The target is a WYL domain-containing protein from Actinomycetes, and the sequence used here may be just one domain of it.

Target sequence: MPAIPESTKISLAQRLREHAKLKWPQLTAVDVRYRGQFAYVTGELTDGDQMPLMRLRYGGSAHRWGTAIYVASSNSYESQVWFSGSTEEAFDFVCDIHIGTITPKP

Starting design, an 85-residue minibinder: MMRLKRATERAIKELEGYSSKDARELHRALKVLLKLINDVMAAHAGDEAALEYHTNAFKGFFGLLAVQYRNDPVPVDILMRLINV

Modelled complex:
Amino acid sequence: MPAIPESTKISLAQRLREHAKLKWPQLTAVDVRYRGQFAYVTGELTDGDQMPLMRLRYGGSAHRWGTAIYVASSNSYESQVWFSGSTEEAFDFVCDIHIGTITPKP
Amino acid sequence: MMRLKRATERAIKELEGYSSKDARELHRALKVLLKLINDVMAAHAGDEAALEYHTNAFKGFFGLLAVQYRNDPVPVDILMRLINV
């Protein structure tokens, strides 16, 4: 199985950070950490708390990713919920669930 | 949100009777989503605005799944019922 290309890592992180700046003011940062074929996406809240959001599995190109949703009650990324949509659409869903009702603190 | 939880539980049981690739994938996905529904209900008990927000978020996601599985009438039928809960 091929490793994630470095340009793909940079592109994914940039796309998610730009998307979050436009849509998710509850987040001060988006962290993307890579291990093997996986990208772990974590949001930083305005109070500095880290919120695990999703794990992406590289699918062979910069725009093909499988998605595992973080489940807080099990503290794990649960079995892949495959999206035909973009990583930004997956990001929006996990943000809706995990931070959508959080008001940014001043 | 309780109606969505019950509908999701029924959908999971219904999918056990089907063996197609898309039906098996939706079955796994709904099990994950049920855990998230339970987490949301526990976190926001008594907060009707938050529960309504999340109900709409889940329905939106069911819509995305319906597009994803549009070529199999069993997943689509189940997802459309969930969207309309």
């Amino acid at each position: 199985m091929p490793a994630i290309p470095e340009s793909t890592k940079i592109s994914l992180a940039q796309r998610l950070r730009e998307h979050a700046k436009l849509k998710w003011p509850q987040l001060t940062a988006v962290d993307v950490r890579y291990r093997g074929q996986f990208a772990y996406v974590t949001g930083e809240l305005t109070d500095g708390d880290q919120m695990p959001l999703m794990r992406l599995r590289y699918g062979g190109s910069a725009h093909r990713w499988g998605t595992a949703i973080y489940v807080a009650s099990s503290n794990s990324y649960e079995s892949q919920v495959w999206f035909s949509g973009s990583t930004e659409e997956a990001f929006d869903f996990v943000c809706d669930i995990h931070i959508g009702t959080i008001t940014p603190k001043p | 949100m309780m109606r969505l939880k019950r509908a999701t539980e029924r959908a999971i049981k219904e999918l056990e009777g089907y063996s197609s690739k898309d039906a098996r994938e939706l079955h796994r996905a709904l099990k994950v989503l049920l855990k998230l529904i339970n987490d949301v209900m526990a976190a926001h008990a008594g907060d009707e605005a938050a529960l309504e927000y999340h109900t709409n978020a889940f329905k939106g996601f069911f819509g995305l799944l319906a597009v994803q599985y549009r070529n199999d009438p069993v997943p689509v039928d189940i997802l459309m019922r969930l969207i309309n809960v």

The target's site spans helices, strands and loops. It offers hydrophobic side chains, including Ile69, Val71, Val81, Phe83, Phe93 and Ile97, alongside polar ones such as Ser73, Glu78, Ser84 and Asp96. The binder meets this surface with its second and third helices.

All structures and binding outcomes here are computed, not measured. Each mutant is compared with the parent sequence, meaning the best design up to that point.

## L33Q+F61L

What happens when L33Q+F61L makes one binder side chain polar and another smaller? Predicted binding is weaker, and the parent stays. Leu33 rested against target Phe93, whereas Gln33 hydrogen-bonds to target Gln80. Leu61 still reaches target Phe93 but loses the old ring's contacts with Val81 and Phe83. Reduced hydrophobic packing is a likely cause, though either mutation could be responsible.

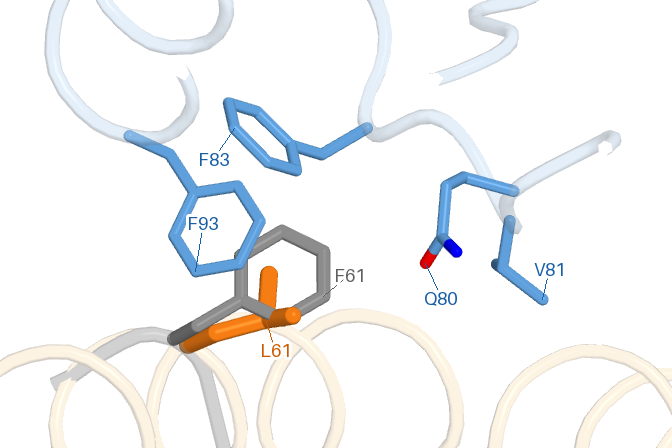
F61L beside target Gln80, Val81, Phe83 and Phe93, with the old side chain gray, the new one orange and target residues blue. Each close-up shows one of several predicted models, with close polar atoms joined by dashes; a bond that most other predictions lack is treated as absent in the text.

## A29D+Y53K

How does the binder respond to two new charges, A29D+Y53K? The pair is predicted to destabilize the complex and is dropped. Asp29 touches target Val81 as alanine did, placing a carboxylate beside a nonpolar group, which may be costly. Lys53 trades tyrosine's contacts with target Asp96, Gly100 and Thr101 for a hydrogen bond to the Gly100 backbone.

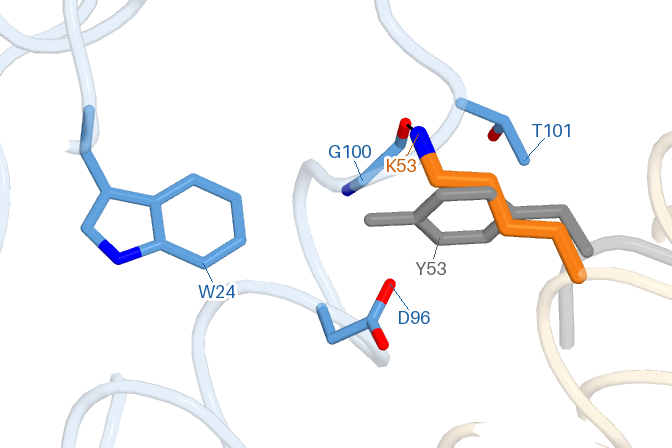
Y53K with target Trp24, Asp96, Gly100 and Thr101.

## H54F+A57S

What does H54F+A57S do on the binder's third helix? Predicted affinity increases, and this mutant becomes the parent sequence. Phe54 gives up histidine's hydrogen bonds to the target backbone at Asp96 and Ile97 but still lies against Ile97 and Thr101. Ser57 keeps alanine's contact with target Asp96 and adds a hydrogen bond to it. A nonpolar ring beside isoleucine and a hydroxyl beside aspartate are both plausible gains, but their shares cannot be separated.

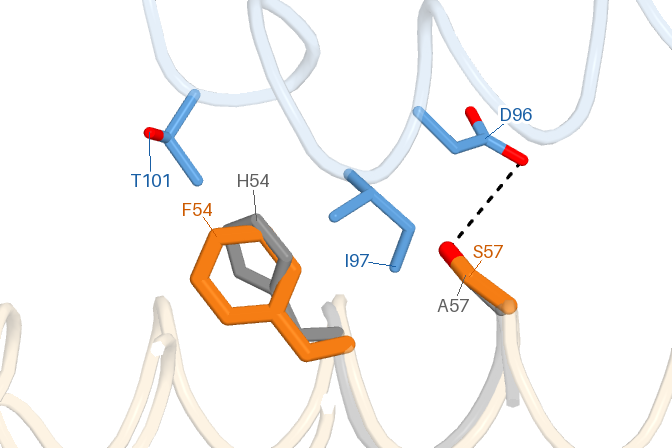
H54F+A57S with target Asp96, Ile97 and Thr101.

## F58Y+Y69R

And F58Y+Y69R, farther along that helix? The mutant is a poorer predicted binder, so neither change is kept. Tyr58 meets target Phe93 and Ile97 just as phenylalanine did, while Arg69 only grazes target Trp82 from a position that had no steady contact. The contacts show no obvious loss, although burying a hydroxyl among hydrophobic residues could carry a penalty.

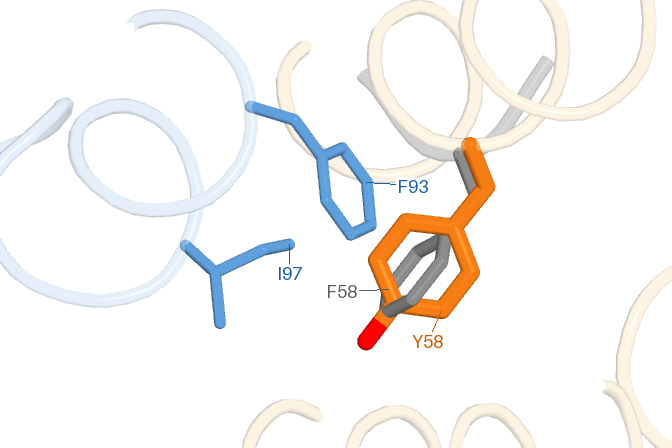
F58Y with target Phe93 and Ile97.

## A29W

What if A29W swaps a methyl group on the second helix for an indole? The mutation is predicted to stabilize the complex and joins the parent sequence. Alanine touched only target Val81, while tryptophan spreads across Thr67, Ile69, Val81 and Phe83. Binder Glu25 and Arg28 also come into contact with target Val81, and binder Leu36 with target Phe93. The broad ring appears to cover a mostly hydrophobic patch that alanine could not reach.

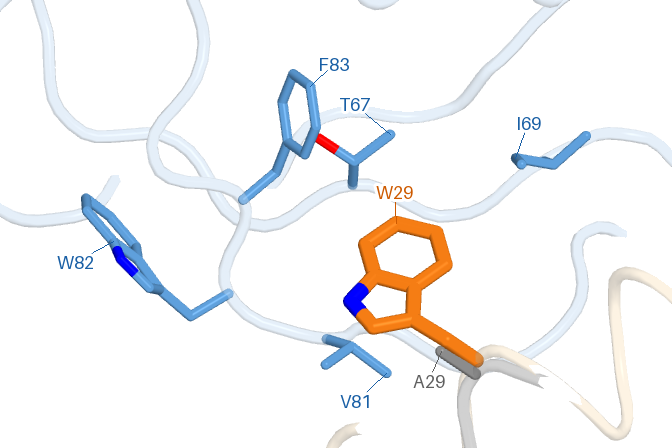
A29W with target Thr67, Ile69, Val81, Trp82 and Phe83.

## Y53K+Q68F

How does Y53K+Q68F fare? Its predicted effect is negative, and the parent is retained. Lys53 again replaces tyrosine's contacts with a bond to the backbone of target Gly100. Phe68 still sits against target Trp82, Phe83 and Ser84 but cannot make glutamine's hydrogen bonds to Trp82 and Ser84, which may account for part of the decline. Binder Trp29 also loses target Phe83 and picks up Ser79.

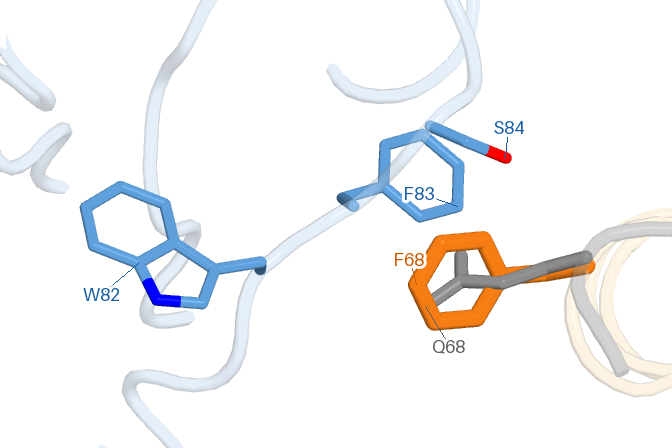
Q68F with target Trp82, Phe83 and Ser84.

## K35Q

What follows when K35Q removes a charge from the second helix? Predicted binding is about the same, and the parent keeps its lysine. Lys35 formed a salt bridge with target Glu78, whereas glutamine only brushes Val71, Ser74 and Glu78. Binder Asp39 also loses some contact with target Ser73. The salt bridge seems to add little, perhaps because water competes well for both charges.

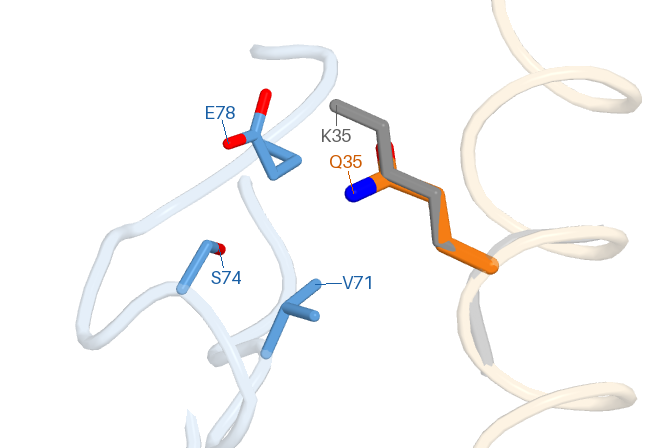
K35Q with target Val71, Ser74 and Glu78.

## Y53N

What does Y53N, a short amide in place of a ring, do on its own? Predicted affinity is essentially unchanged, and tyrosine stays. Asn53 has no lasting target contact, giving up the hydrogen bond to Asp96 and the packing on Asp96, Gly100 and Thr101. Binder His44 now touches target Thr101, which may compensate. Losing the tyrosine is therefore unlikely to explain the Y53K mutants by itself, leaving the lysine or its partner mutations as suspects.

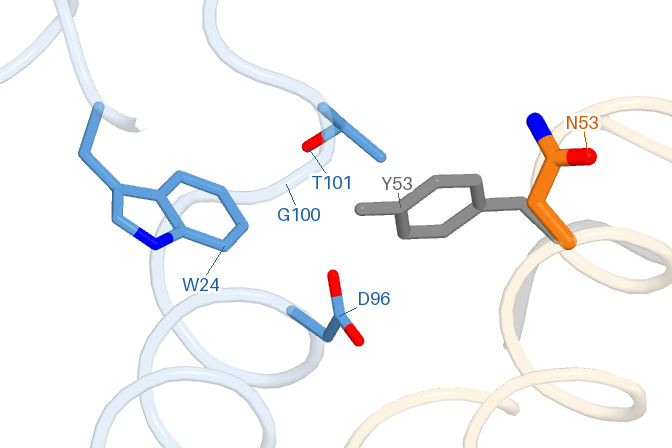
Y53N with target Trp24, Asp96, Gly100 and Thr101.

## V32L+Q68H

What comes of changing both contact helices with V32L+Q68H? Predicted affinity decreases, and the pair is set aside. Leu32 adds target Ile69 to valine's contacts with Glu78 and Ser79, but binder Trp29 loses target Thr67 and Ile69, suggesting competition for space. His68 keeps glutamine's hydrogen bonds to target Ser84 but loses both the bond to Trp82 and the packing against it.

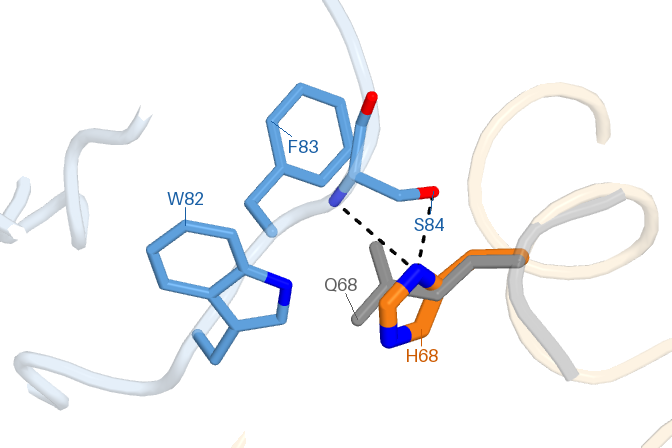
Q68H with target Trp82, Phe83 and Ser84.

## S57N+Q68I

How does the third helix take S57N+Q68I? Predicted binding is much weaker, and the parent stands. Ile68 touches only target Phe83, with none of glutamine's hydrogen bonds. Asn57 bonds to the backbone of target Asp96, where serine bonded to the side chain, and binder Tyr53 loses its hold on that aspartate. Disturbing polar contacts in two regions at once may explain the size of the drop.

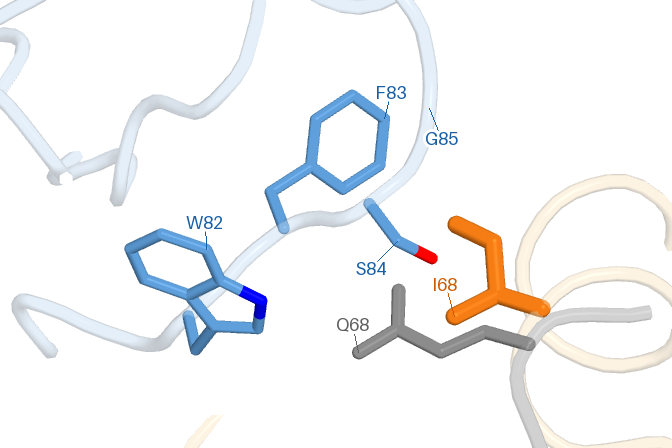
Q68I with target Trp82, Phe83, Ser84 and Gly85.

## H44S+L64H

What about H44S+L64H, in a binder loop and the third helix? The predicted effect is negative, so both are discarded. Ser44 loses histidine's faint contact with target Thr101. His64 meets target Phe83 and Glu89 as leucine did, but its more polar ring may suit Phe83 less well. Other contacts shift too, with binder Asp39 loosening from target Ser73, so the cause is uncertain.

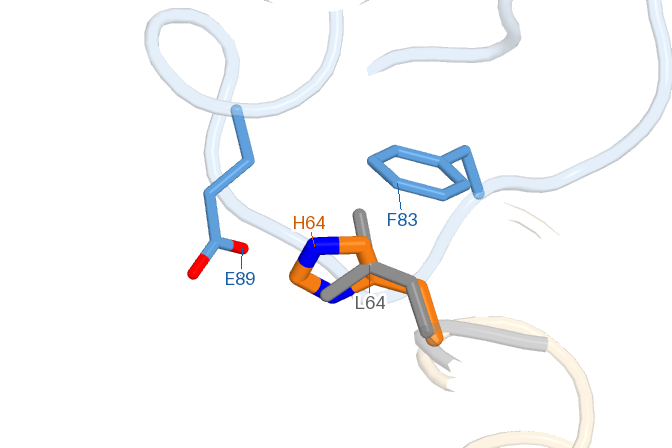
L64H with target Phe83 and Glu89.

## E25D+A45P

What happens when E25D+A45P shortens an acid on the second helix and puts proline in a loop? The mutant is a better predicted binder and becomes the parent sequence. The contacts do not explain why: Asp25 touches target Val81 as glutamate did, and neither residue at binder position 45 steadily meets the target. Proline might stiffen the loop, but that is conjecture.

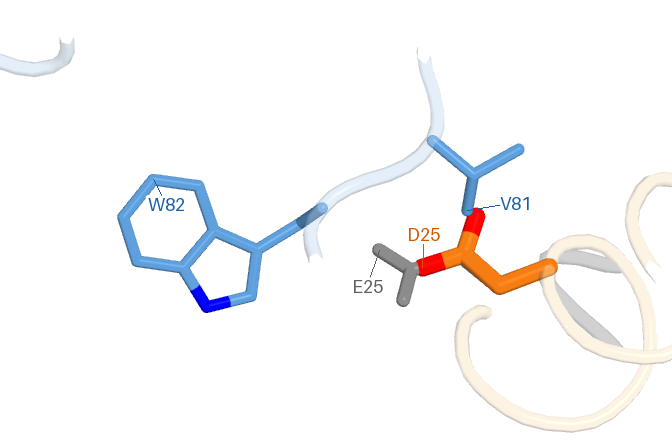
E25D with target Val81 and Trp82.

## F61R

What is the effect of F61R, which replaces a third-helix ring with a charged chain? It is predicted to destabilize the complex severely, and phenylalanine is kept. Arg61 still contacts target Phe83 and Phe93, but binder Leu64 loses target Phe83 and Glu89. Arginine probably pays heavily for shedding water in this hydrophobic spot, so the same neighbors need not mean the same fit.

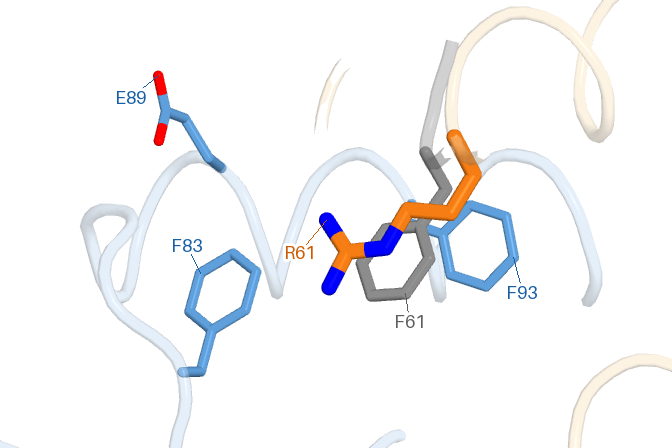
F61R with target Phe83, Glu89 and Phe93.

## L36F+Y69A

What if L36F+Y69A adds one aromatic ring and removes another? The mutant is a far poorer predicted binder and is not taken forward. No reliable bound arrangement emerges, so its contacts cannot be read. In the parent, Leu36 nestles among target Ile69, Val71, Phe93 and Ile97, while Tyr69 only skims target Val81 and Trp82. Crowding at position 36 is thus the likelier cause, though it is not tested alone.

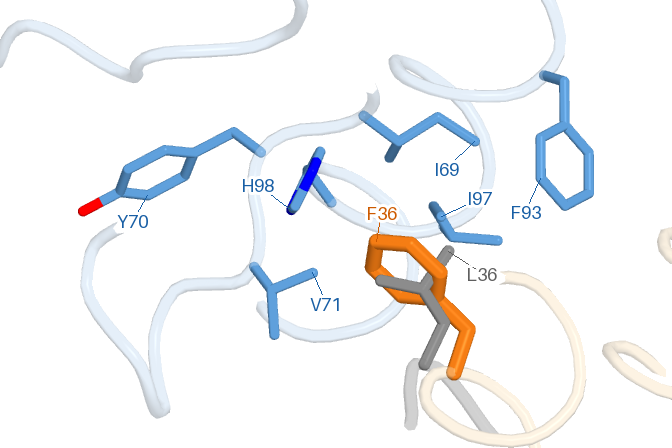
L36F with target Ile69, Val71, Phe93 and Ile97.

## F58S+Q68Y

How does F58S+Q68Y play out on the third helix? Predicted affinity decreases sharply, leaving the parent in place. Ser58 hardly reaches target Phe93, where phenylalanine pressed on both Phe93 and Ile97. Tyr68 lies against target Trp82 and Phe83 without glutamine's hydrogen bonds. Lost packing and lost polar bonds probably both contribute.

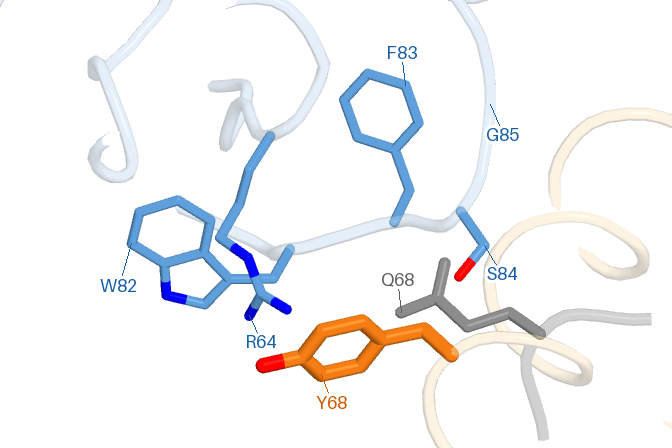
Q68Y with target Trp82, Phe83, Ser84 and Gly85.

## V32H+A50E

What do the larger, polar side chains of V32H+A50E bring? The predicted effect is strongly negative, and neither is kept. His32 retains valine's contact with target Glu78 but loses Ser79, and binder Arg28 comes away from target Val81. Glu50 loses alanine's light touch on target Thr101. These modest changes do not fully explain so large a drop.

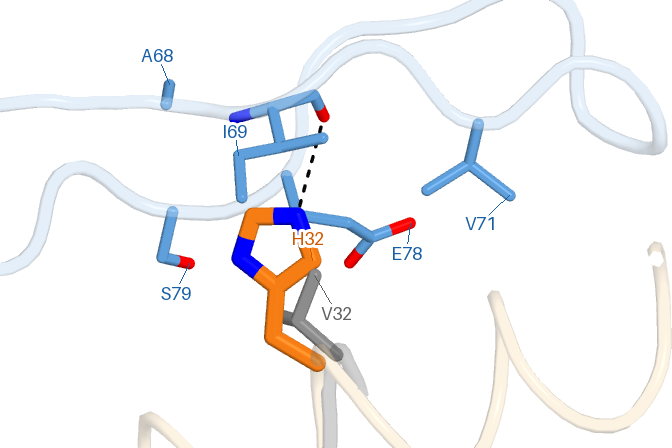
V32H with target Ile69, Val71, Glu78 and Ser79.

## The resulting design

The best design carries E25D+A29W+A45P+H54F+A57S. It is a far better predicted binder than the start, and its interface is modelled with confidence.

Final sequence: MMRLKRATERAIKELEGYSSKDARDLHRWLKVLLKLINDVMAAHPGDEAALEYFTNSFKGFFGLLAVQYRNDPVPVDILMRLINV

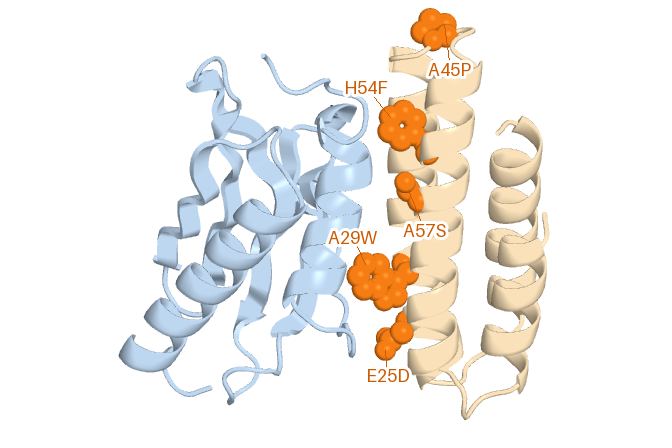
The final complex, with the target pale blue, the binder pale orange and side chains that differ from the start as orange spheres.

The predictions favor a binder that covers the target's hydrophobic surface with well-fitted nonpolar side chains. The clearest cases are binder Trp29, spanning target Thr67, Ile69, Val81 and Phe83, and binder Phe61, against target Phe83 and Phe93. Binder Leu33, Leu36, Phe54, Phe58 and Leu64 extend this face, with a compact Val32 beside it, though their support comes from paired mutations.

Among the binder's polar residues, the predictions favor Ser57 bonded to target Asp96, and Gln68 bonded to target Trp82 and Ser84. Every mutant replacing that glutamine has weaker predicted binding, although each carries a second change. Binder Asp39 bonds to target Ser73 but is never varied, Asp25 and Pro45 are favored as a pair for unclear reasons, and Lys35 and Tyr53 can each give way to a neutral amide with little predicted effect.

The changes to avoid, on these predictions, are charged or polar groups on the hydrophobic face, smaller side chains at binder positions 58 and 61, extra bulk at 32 and 36, and anything at 68 that gives up glutamine's hydrogen bonds.